# Reading a minibinder's interface with FlgB

The surface this binder covered was built from helices of FlgB, a flagellar basal body rod protein, here from Desulfallaceae. It offered nonpolar side chains interspersed with polar and charged ones. A 65-residue minibinder lay across it, chiefly through its second and third helices.

The target sequence: MSILNDTLSIILTKQLDTCTLRQRVIANNIANFNTPGFKKSEVSFQQQLKKALDDSHVKQNNNLAELTPKIVQVKNTAMKADGNNVDIDQEMVNLATNTLLYRLATRVKSDKGNILSYVIKGGS

The starting binder: MSRRERRRARRLLLELAAKRGLADFVADLFDEVERDVDRIAKRDPESAREAYEMAVTIILAALEV

The two are predicted to dock like this:
């Protein structure tokens, strides 16, 4: 019980922190859509989470506690004439995606007690 | 994820959820995810495919632990 609750709580906290960070990064990209030479950044996390879940069947809490989102500057996409690579339409799509992930993680977190209750009862 | 891959992932995760007594909860999660992904897909189908995969990863994490 405690290990299951702690592990899920770690994952959800990391996902929510990532979504908060990603919202700030997206806002910064949008604020700089006219800044000559600006290179947008992205936040990488979901691949790291998937990898940690694949690897952590033996040492889950240690591996999961080390997860951290990474801010990565993007330099290899299409650029405007001034060297700026921000695409507002794409940033709005990224924002919608981030909002989806935030709501999903929040919903799982808010129902955490109900999830544990179902598991203990055997789900019938 | 392609449409075929999304249907397979949803089916597998619902089967796993059923074993844990969480089928209704996970089905509700997928219904909400698919509505949001459909809105994204109207603008950018590739981003919608990526968003679905990210959502599946979160749901899988919730079921594996």
């Amino acid at each position: 019980m405690s290990i299951l609750n702690d592990t899920l709580s770690i994952i959800l906290t990391k996902q929510l922190d990532t979504c908060t960070l990603r919202q700030r990064v997206i806002a910064n990209n949008i604020a700089n859509f006219n800044t000559p030479g600006f290179k947008k950044s992205e936040v990488s996390f979901q691949q790291q989470l998937k990898k940690a879940l694949d690897d952590s069947h033996v040492k889950q809490n240690n591996n999961l506690a080390e997860l951290t989102p990474k801010i990565v500057q993007v330099k290899n996409t299409a650029m405007k004439a001034d060297g700026n690579n921000v695409d507002i339409d794409q940033e709005m799509v990224n924002l919608a995606t981030n909002t989806l992930l935030y709501r999903l993680a929040t919903r799982v977190k808010s129902d955490k007690g109900n999830i544990l209750s179902y598991v203990i009862k055997g789900g019938s | 994820m392609s449409r075929r891959e999304r249907r397979r992932a949803r089916r597998l995760l619902l089967e796993l959820a059923a074993k844990r007594g969480l089928a209704d909860f996970v089905a509700d999660l997928f219904d909400e995810v698919e509505r949001d992904v459909d809105r994204i897909a109207k603008r950018d189908p590739e981003s919608a495919r990526e968003a679905y995969e990210m959502a599946v990863t979160i749901i899988l994490a919730a079921l594996e632990v």

Every structure and binding effect we will see came from computation, so each is a plausible guess that no experiment has checked. Each candidate added mutations to the best design so far and was compared with it.

## L29D

We began in the binder's second helix, where L29 rested against target L104 and R107. With aspartate there, the modelled interface deteriorated sharply, and no reliable bound arrangement emerged. Even with an arginine nearby, a short, charged side chain was probably a poor substitute for leucine's nonpolar bulk.

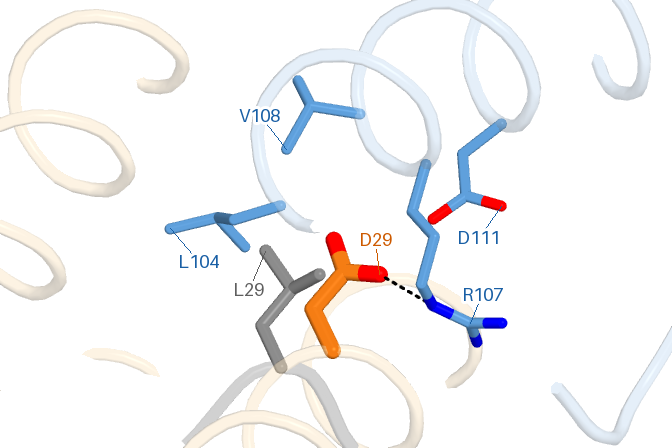
L29D beside target L104, R107, V108 and D111, with the old side chain gray, the new one orange and target residues blue. These views use one predicted model apiece and draw its polar contacts as dashes; some don't hold up in repeat predictions, and the text doesn't count them.

## R20K/L22M/V37E

Binder L22 lay against target I115 and Y118, while R20 only grazed target V119, and V37 grazed L100. Together these mutations were predicted to be strongly deleterious. M22 kept I115 but lost Y118, and binder I59 left target L104. Thinner packing, or a new charge near L100, may have been responsible.

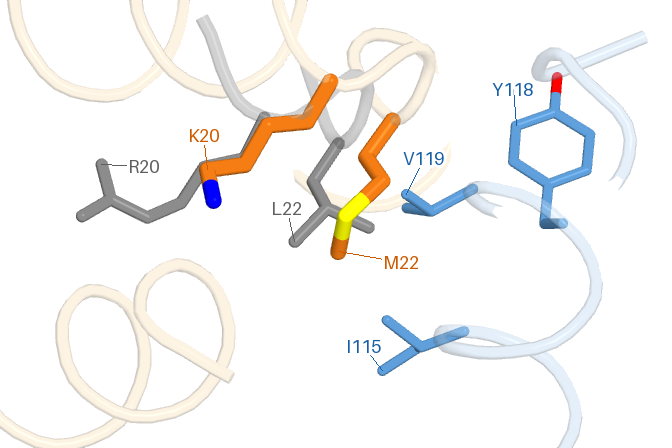
L22M and R20K near target I115, Y118 and V119.

## F25Y/E50K/V65L

Binder F25 touched target V108, D111 and I115. E50 had no lasting partner, and the terminal V65 met target L4 and L8. The modelled interface improved, and this became the best design so far.

Y25 hydrogen-bonded to D111, L65 lay against T7 and L8, and binder K50 stayed uninvolved. Tyrosine plausibly suited a site combining nonpolar surface with a carboxylate, although its contribution was not isolated.

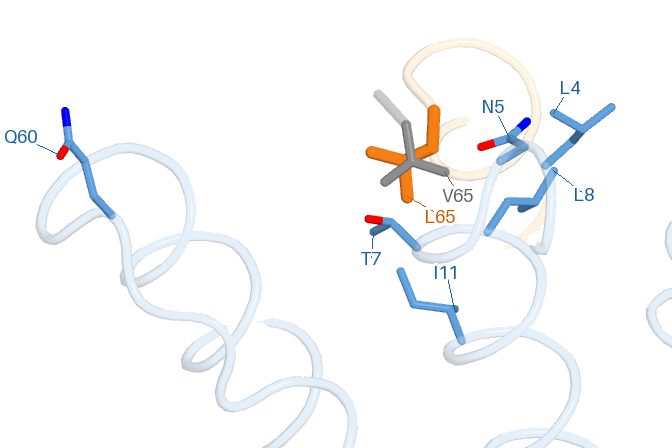
V65L with target L4, T7, L8 and I11.

## D28W/M54Y/T57F

Binder D28 formed a salt bridge with target R107, M54 contacted Q46 and L101, and T57 contacted L49. Making all three aromatic was expected to hurt badly. The complex could not be modelled convincingly, perhaps because the rings crowded the interface while a charge pair disappeared.

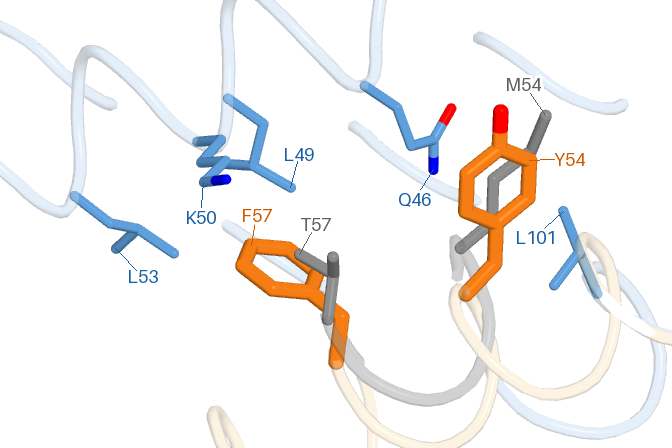
M54Y and T57F among target Q46, L49, K50, L53 and L101.

## I40N/S47H/M54S

Here binder I40 covered target A96 and T97, S47 brushed Q90, V93 and T97, and M54 sat against Q46 and L101. The prediction was a severe deterioration, with no trustworthy placement of the binder. Lost nonpolar packing or crowding by histidine could have contributed.

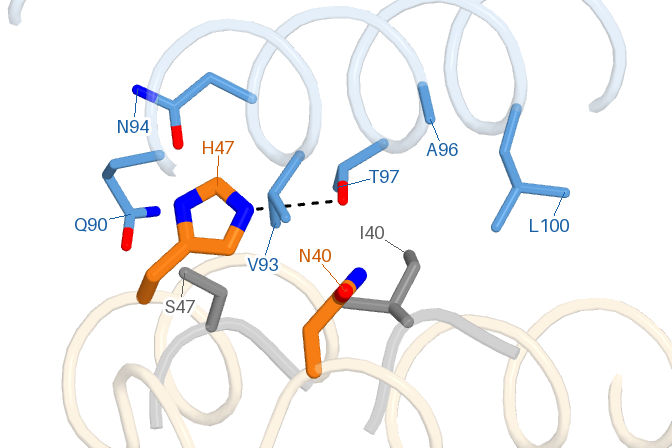
S47H and I40N near target Q90, V93, A96 and T97.

## R39T/M54V/A62S

Binder R39 stood near the like charge of target R103, M54 met Q46 and L101, and A62 skimmed L8 and V108. This combination was predicted to be deleterious.

T39 withdrew from the target, V54 kept the methionine's partners, and S62 touched V108. Binder I58 and A61 gained contacts, but I40 lost target A96, I59 lost L104 and L65 lost T7. That reshuffling may have outweighed any relief of repulsion.

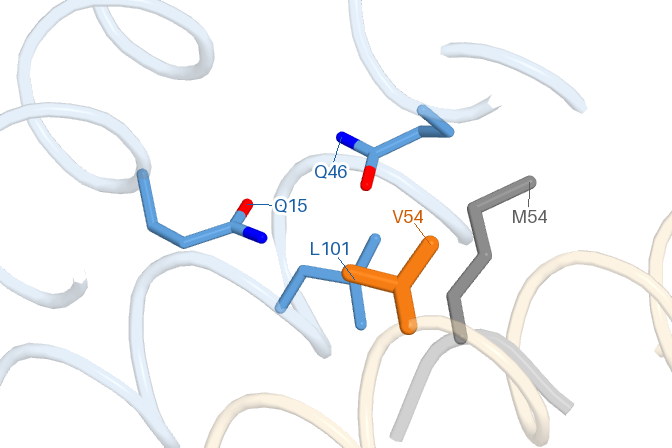
M54V beside target Q15, Q46 and L101.

## A62I

Next, binder A62, in only light contact with target L8 and V108, was mutated alone. Isoleucine was predicted to be neutral and was not retained. It settled against V108, and binder T57 gained target K50, but I59 lost L104. The extra bulk seemingly traded one contact for another.

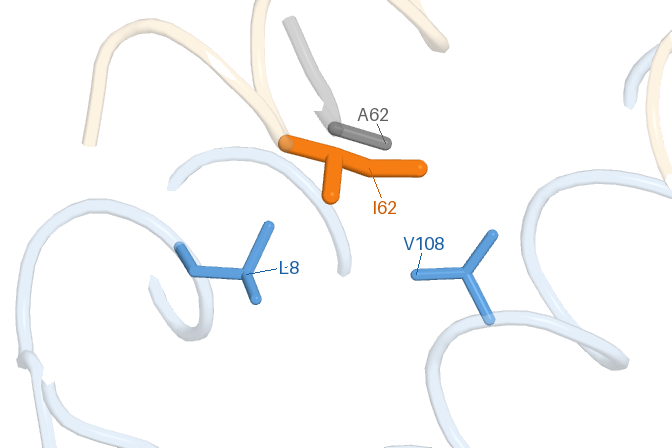
A62I near target L8 and V108.

## L60Y

Binder L60, in the third helix, had no persistent contact with the target. Tyrosine was expected to help, and it was carried forward. Yet Y60 had no stable partner in this model either, so the contacts left the gain unexplained.

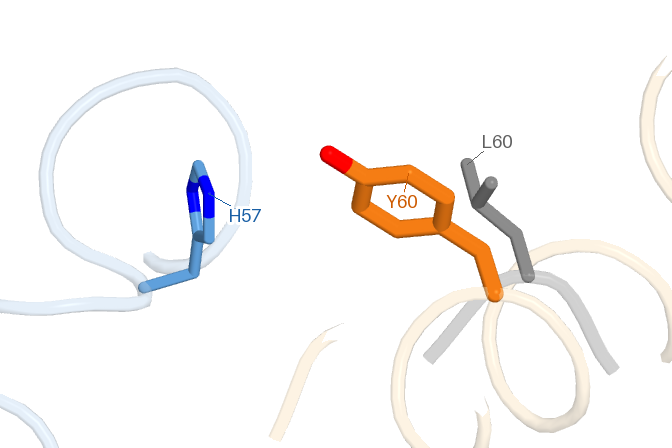
L60Y with target H57.

## R8E/D36A

Binder R8, in the first helix, made no regular target contact, whereas D36 touched L100 and paired with R103. The modelled interface was about as good afterwards, and neither mutation was kept. A36 still touched L100. The salt bridge vanished, but so did the close approach of binder R39 to R103, possibly offsetting it.

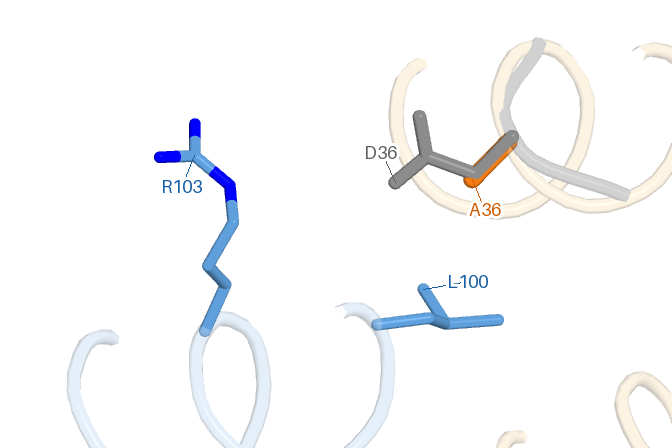
D36A, from the R8E/D36A candidate, beside target L100 and R103.

## D36A

This candidate separately replaced binder D36, the partner of target L100 and R103. Its predicted effect was neutral, so aspartate stayed. Alanine preserved the L100 contact, while binder L65 lost target I11. With no second mutation to compensate, this suggested that the salt bridge contributed little.

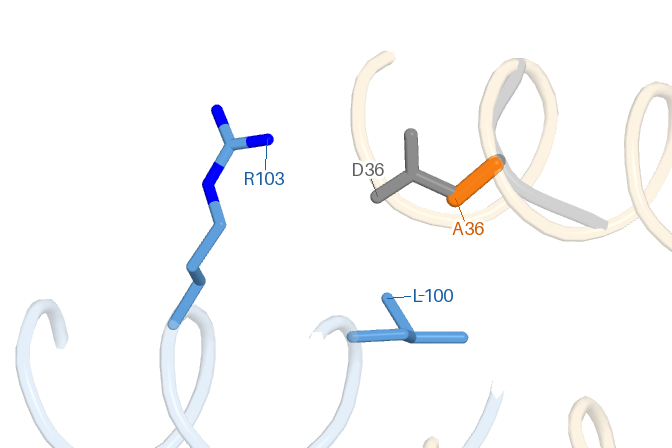
D36A alone, beside target L100 and R103.

## I59V/A61I

In the third helix, binder I59 leaned on target L104, and A61 on L53. Shrinking one and enlarging the other was expected to hurt. V59 retained L104 and I61 reached I11, L49 and L53, while binder L65 lost I11. Touching more residues did not ensure a better predicted fit, perhaps because isoleucine displaced its neighbors.

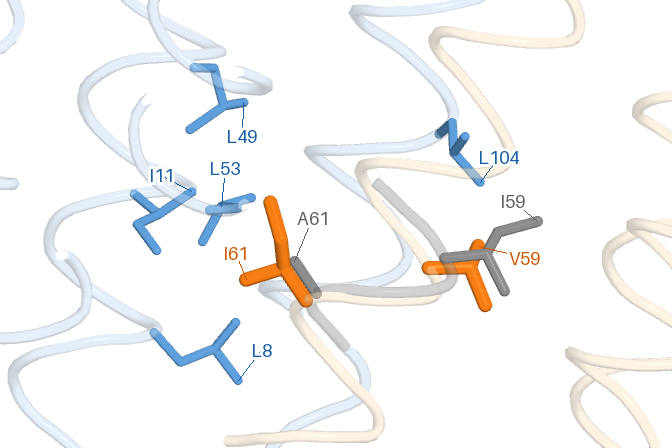
A61I and I59V with target I11, L49, L53 and L104.

## M54D/E64L

Binder M54 still contacted target Q46 and L101, and E64 had no consistent partner. The pair was predicted to be beneficial and became the best design so far.

Binder D54 kept the same neighbors, binder L64 reached target V58, and L29 shifted from L104 to V108. Binder L65 lost I11. The new leucine contact was a plausible source of the gain, and aspartate may simply have been tolerated beside polar Q46.

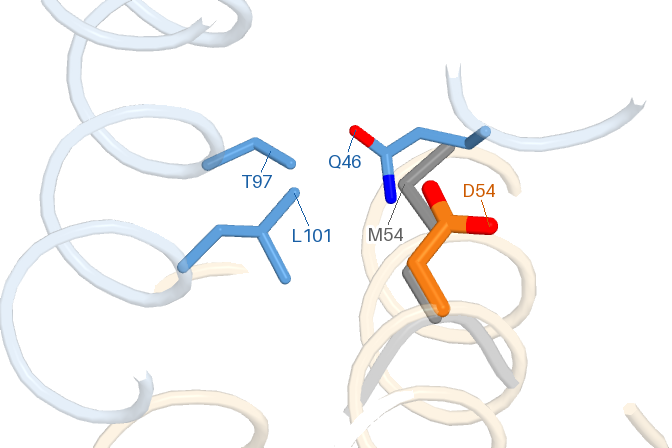
M54D near target Q46, T97 and L101.

## D36Y/A51Y/T57E

Binder D36 met target L100 and R103, A51 sat against T97, and T57 against L49 and K50. These mutations made the modelled interface far worse, leaving no credible docked structure. Since D36 had proved replaceable by alanine, crowding by tyrosine or a charge beside L49 seemed likelier causes than the missing salt bridge.

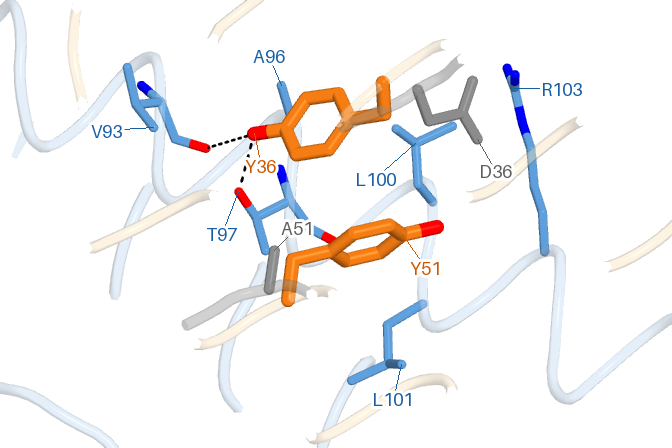
D36Y and A51Y near target T97, L100, L101 and R103.

## Y25E/D44S/I58K

Binder Y25 hydrogen-bonded to target D111 and touched I115. D44, in a loop, touched V93, and I58 nestled among Q15, L101 and L104. A large loss in binding was predicted, and the binder's position became uncertain. Glutamate probably repelled D111, and lysine would have put a charge among leucines.

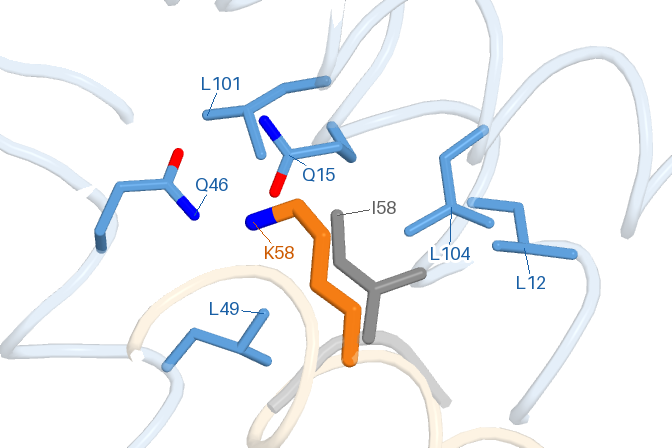
I58K laid onto the earlier design's pose, among target Q15, L101 and L104.

## R39Y

By this point binder R39 had no dependable target contact. Tyrosine left the modelled interface essentially level and was not adopted. It only grazed A96, while binder S47 lost its hydrogen bond to Q90. The position appeared peripheral.

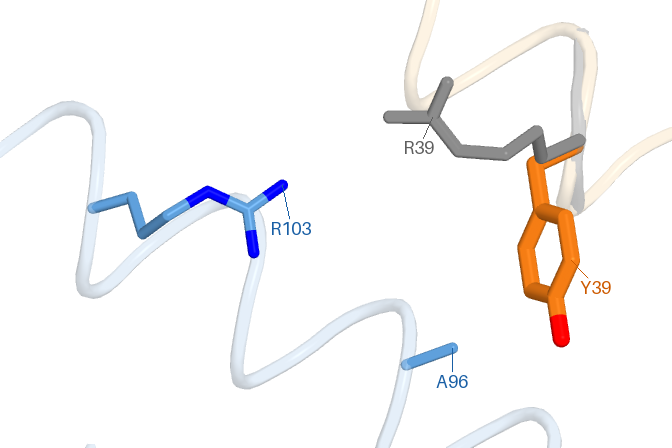
R39Y near target A96 and R103.

## Y60R

In the best design so far, binder Y60 now rested on target L53. Arginine was predicted to make little difference, so tyrosine remained.

R60 touched L53, hydrogen-bonded to its backbone and formed a salt bridge with target D54, while binder L65 gained I11 and L53. However, binder E53 lost target K50, binder L64 lost V58 and L29 lost V108. The gains and losses may have cancelled.

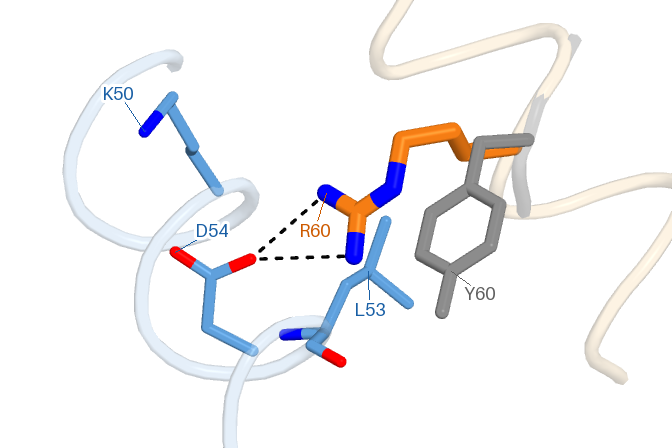
Y60R with target K50, L53 and D54.

## E32R/A55E

Binder E32 formed salt bridges with target R103 and R107, while A55 lightly touched L100, L101 and L104. The modelled interface deteriorated drastically, and no convincing complex formed. Arginine would have faced like charges, and glutamate a leucine patch. Either could have been enough.

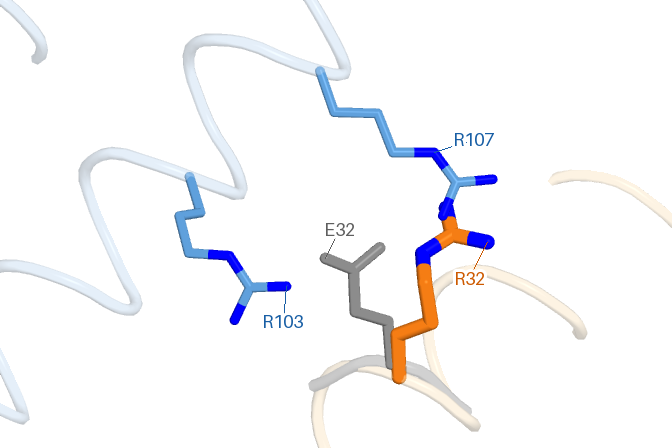
E32R laid onto the earlier design's pose, beside target R103 and R107.

## E32D/A62K

Again we started from binder E32, paired with target R103 and R107, and A62, skimming L8 and V108. The predicted result was neutral, and neither mutation was kept. D32 merely brushed R107, K62 lay against V108, and binder L29 lost V108. Those salt bridges thus seemed dispensable here, although lysine's packing could have compensated.

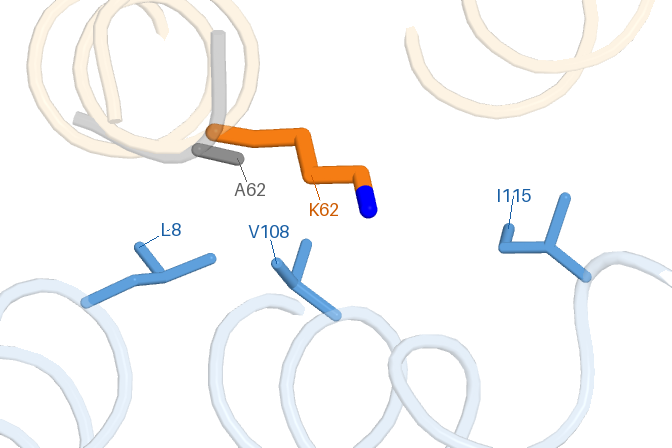
A62K near target L8, V108 and I115.

## F25Y/E50K/M54D/L60Y/E64L/V65L

The best design overall carried these six mutations. Its interface was confidently modelled and predicted to be far better than the starting one.

The final binder: MSRRERRRARRLLLELAAKRGLADYVADLFDEVERDVDRIAKRDPESARKAYEDAVTIIYAALLL

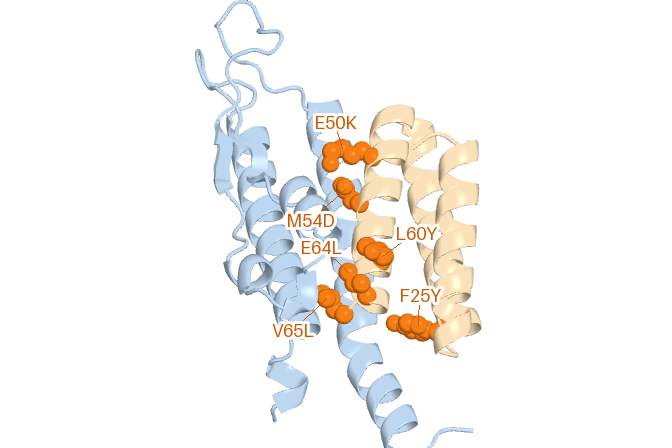
The final complex, with the target pale blue, the binder pale orange and side chains differing from the start shown as orange spheres.

So what did this target want? The predictions favored a nonpolar center, with binder L29, V33, I58 and I59 covering target L101, L104 and V108, flanked by L22 on I115 and I40 on A96 and T97. L29D gave the clearest warning against putting charge there, since most other losses involved several mutations.

Around that center, the predictions favored tyrosine at binder position 25, hydrogen-bonding to target D111, and tyrosine or arginine at 60, beside L53. Leucines at binder positions 64 and 65 extended packing to target V58, T7 and L8, though each arrived with other mutations. Aspartate was accommodated at binder position 54.

Acidic residues at binder positions 28, 32 and 36 complemented target R103 and R107, but the salt bridges from 32 and 36 appeared expendable. Positions 39 and 62 tolerated substitution without a predicted gain. The predictions favored keeping binder positions 51, 55, 57 and 61 small, and avoiding like charges opposite the target's arginines or D111, although that evidence came from combined mutations.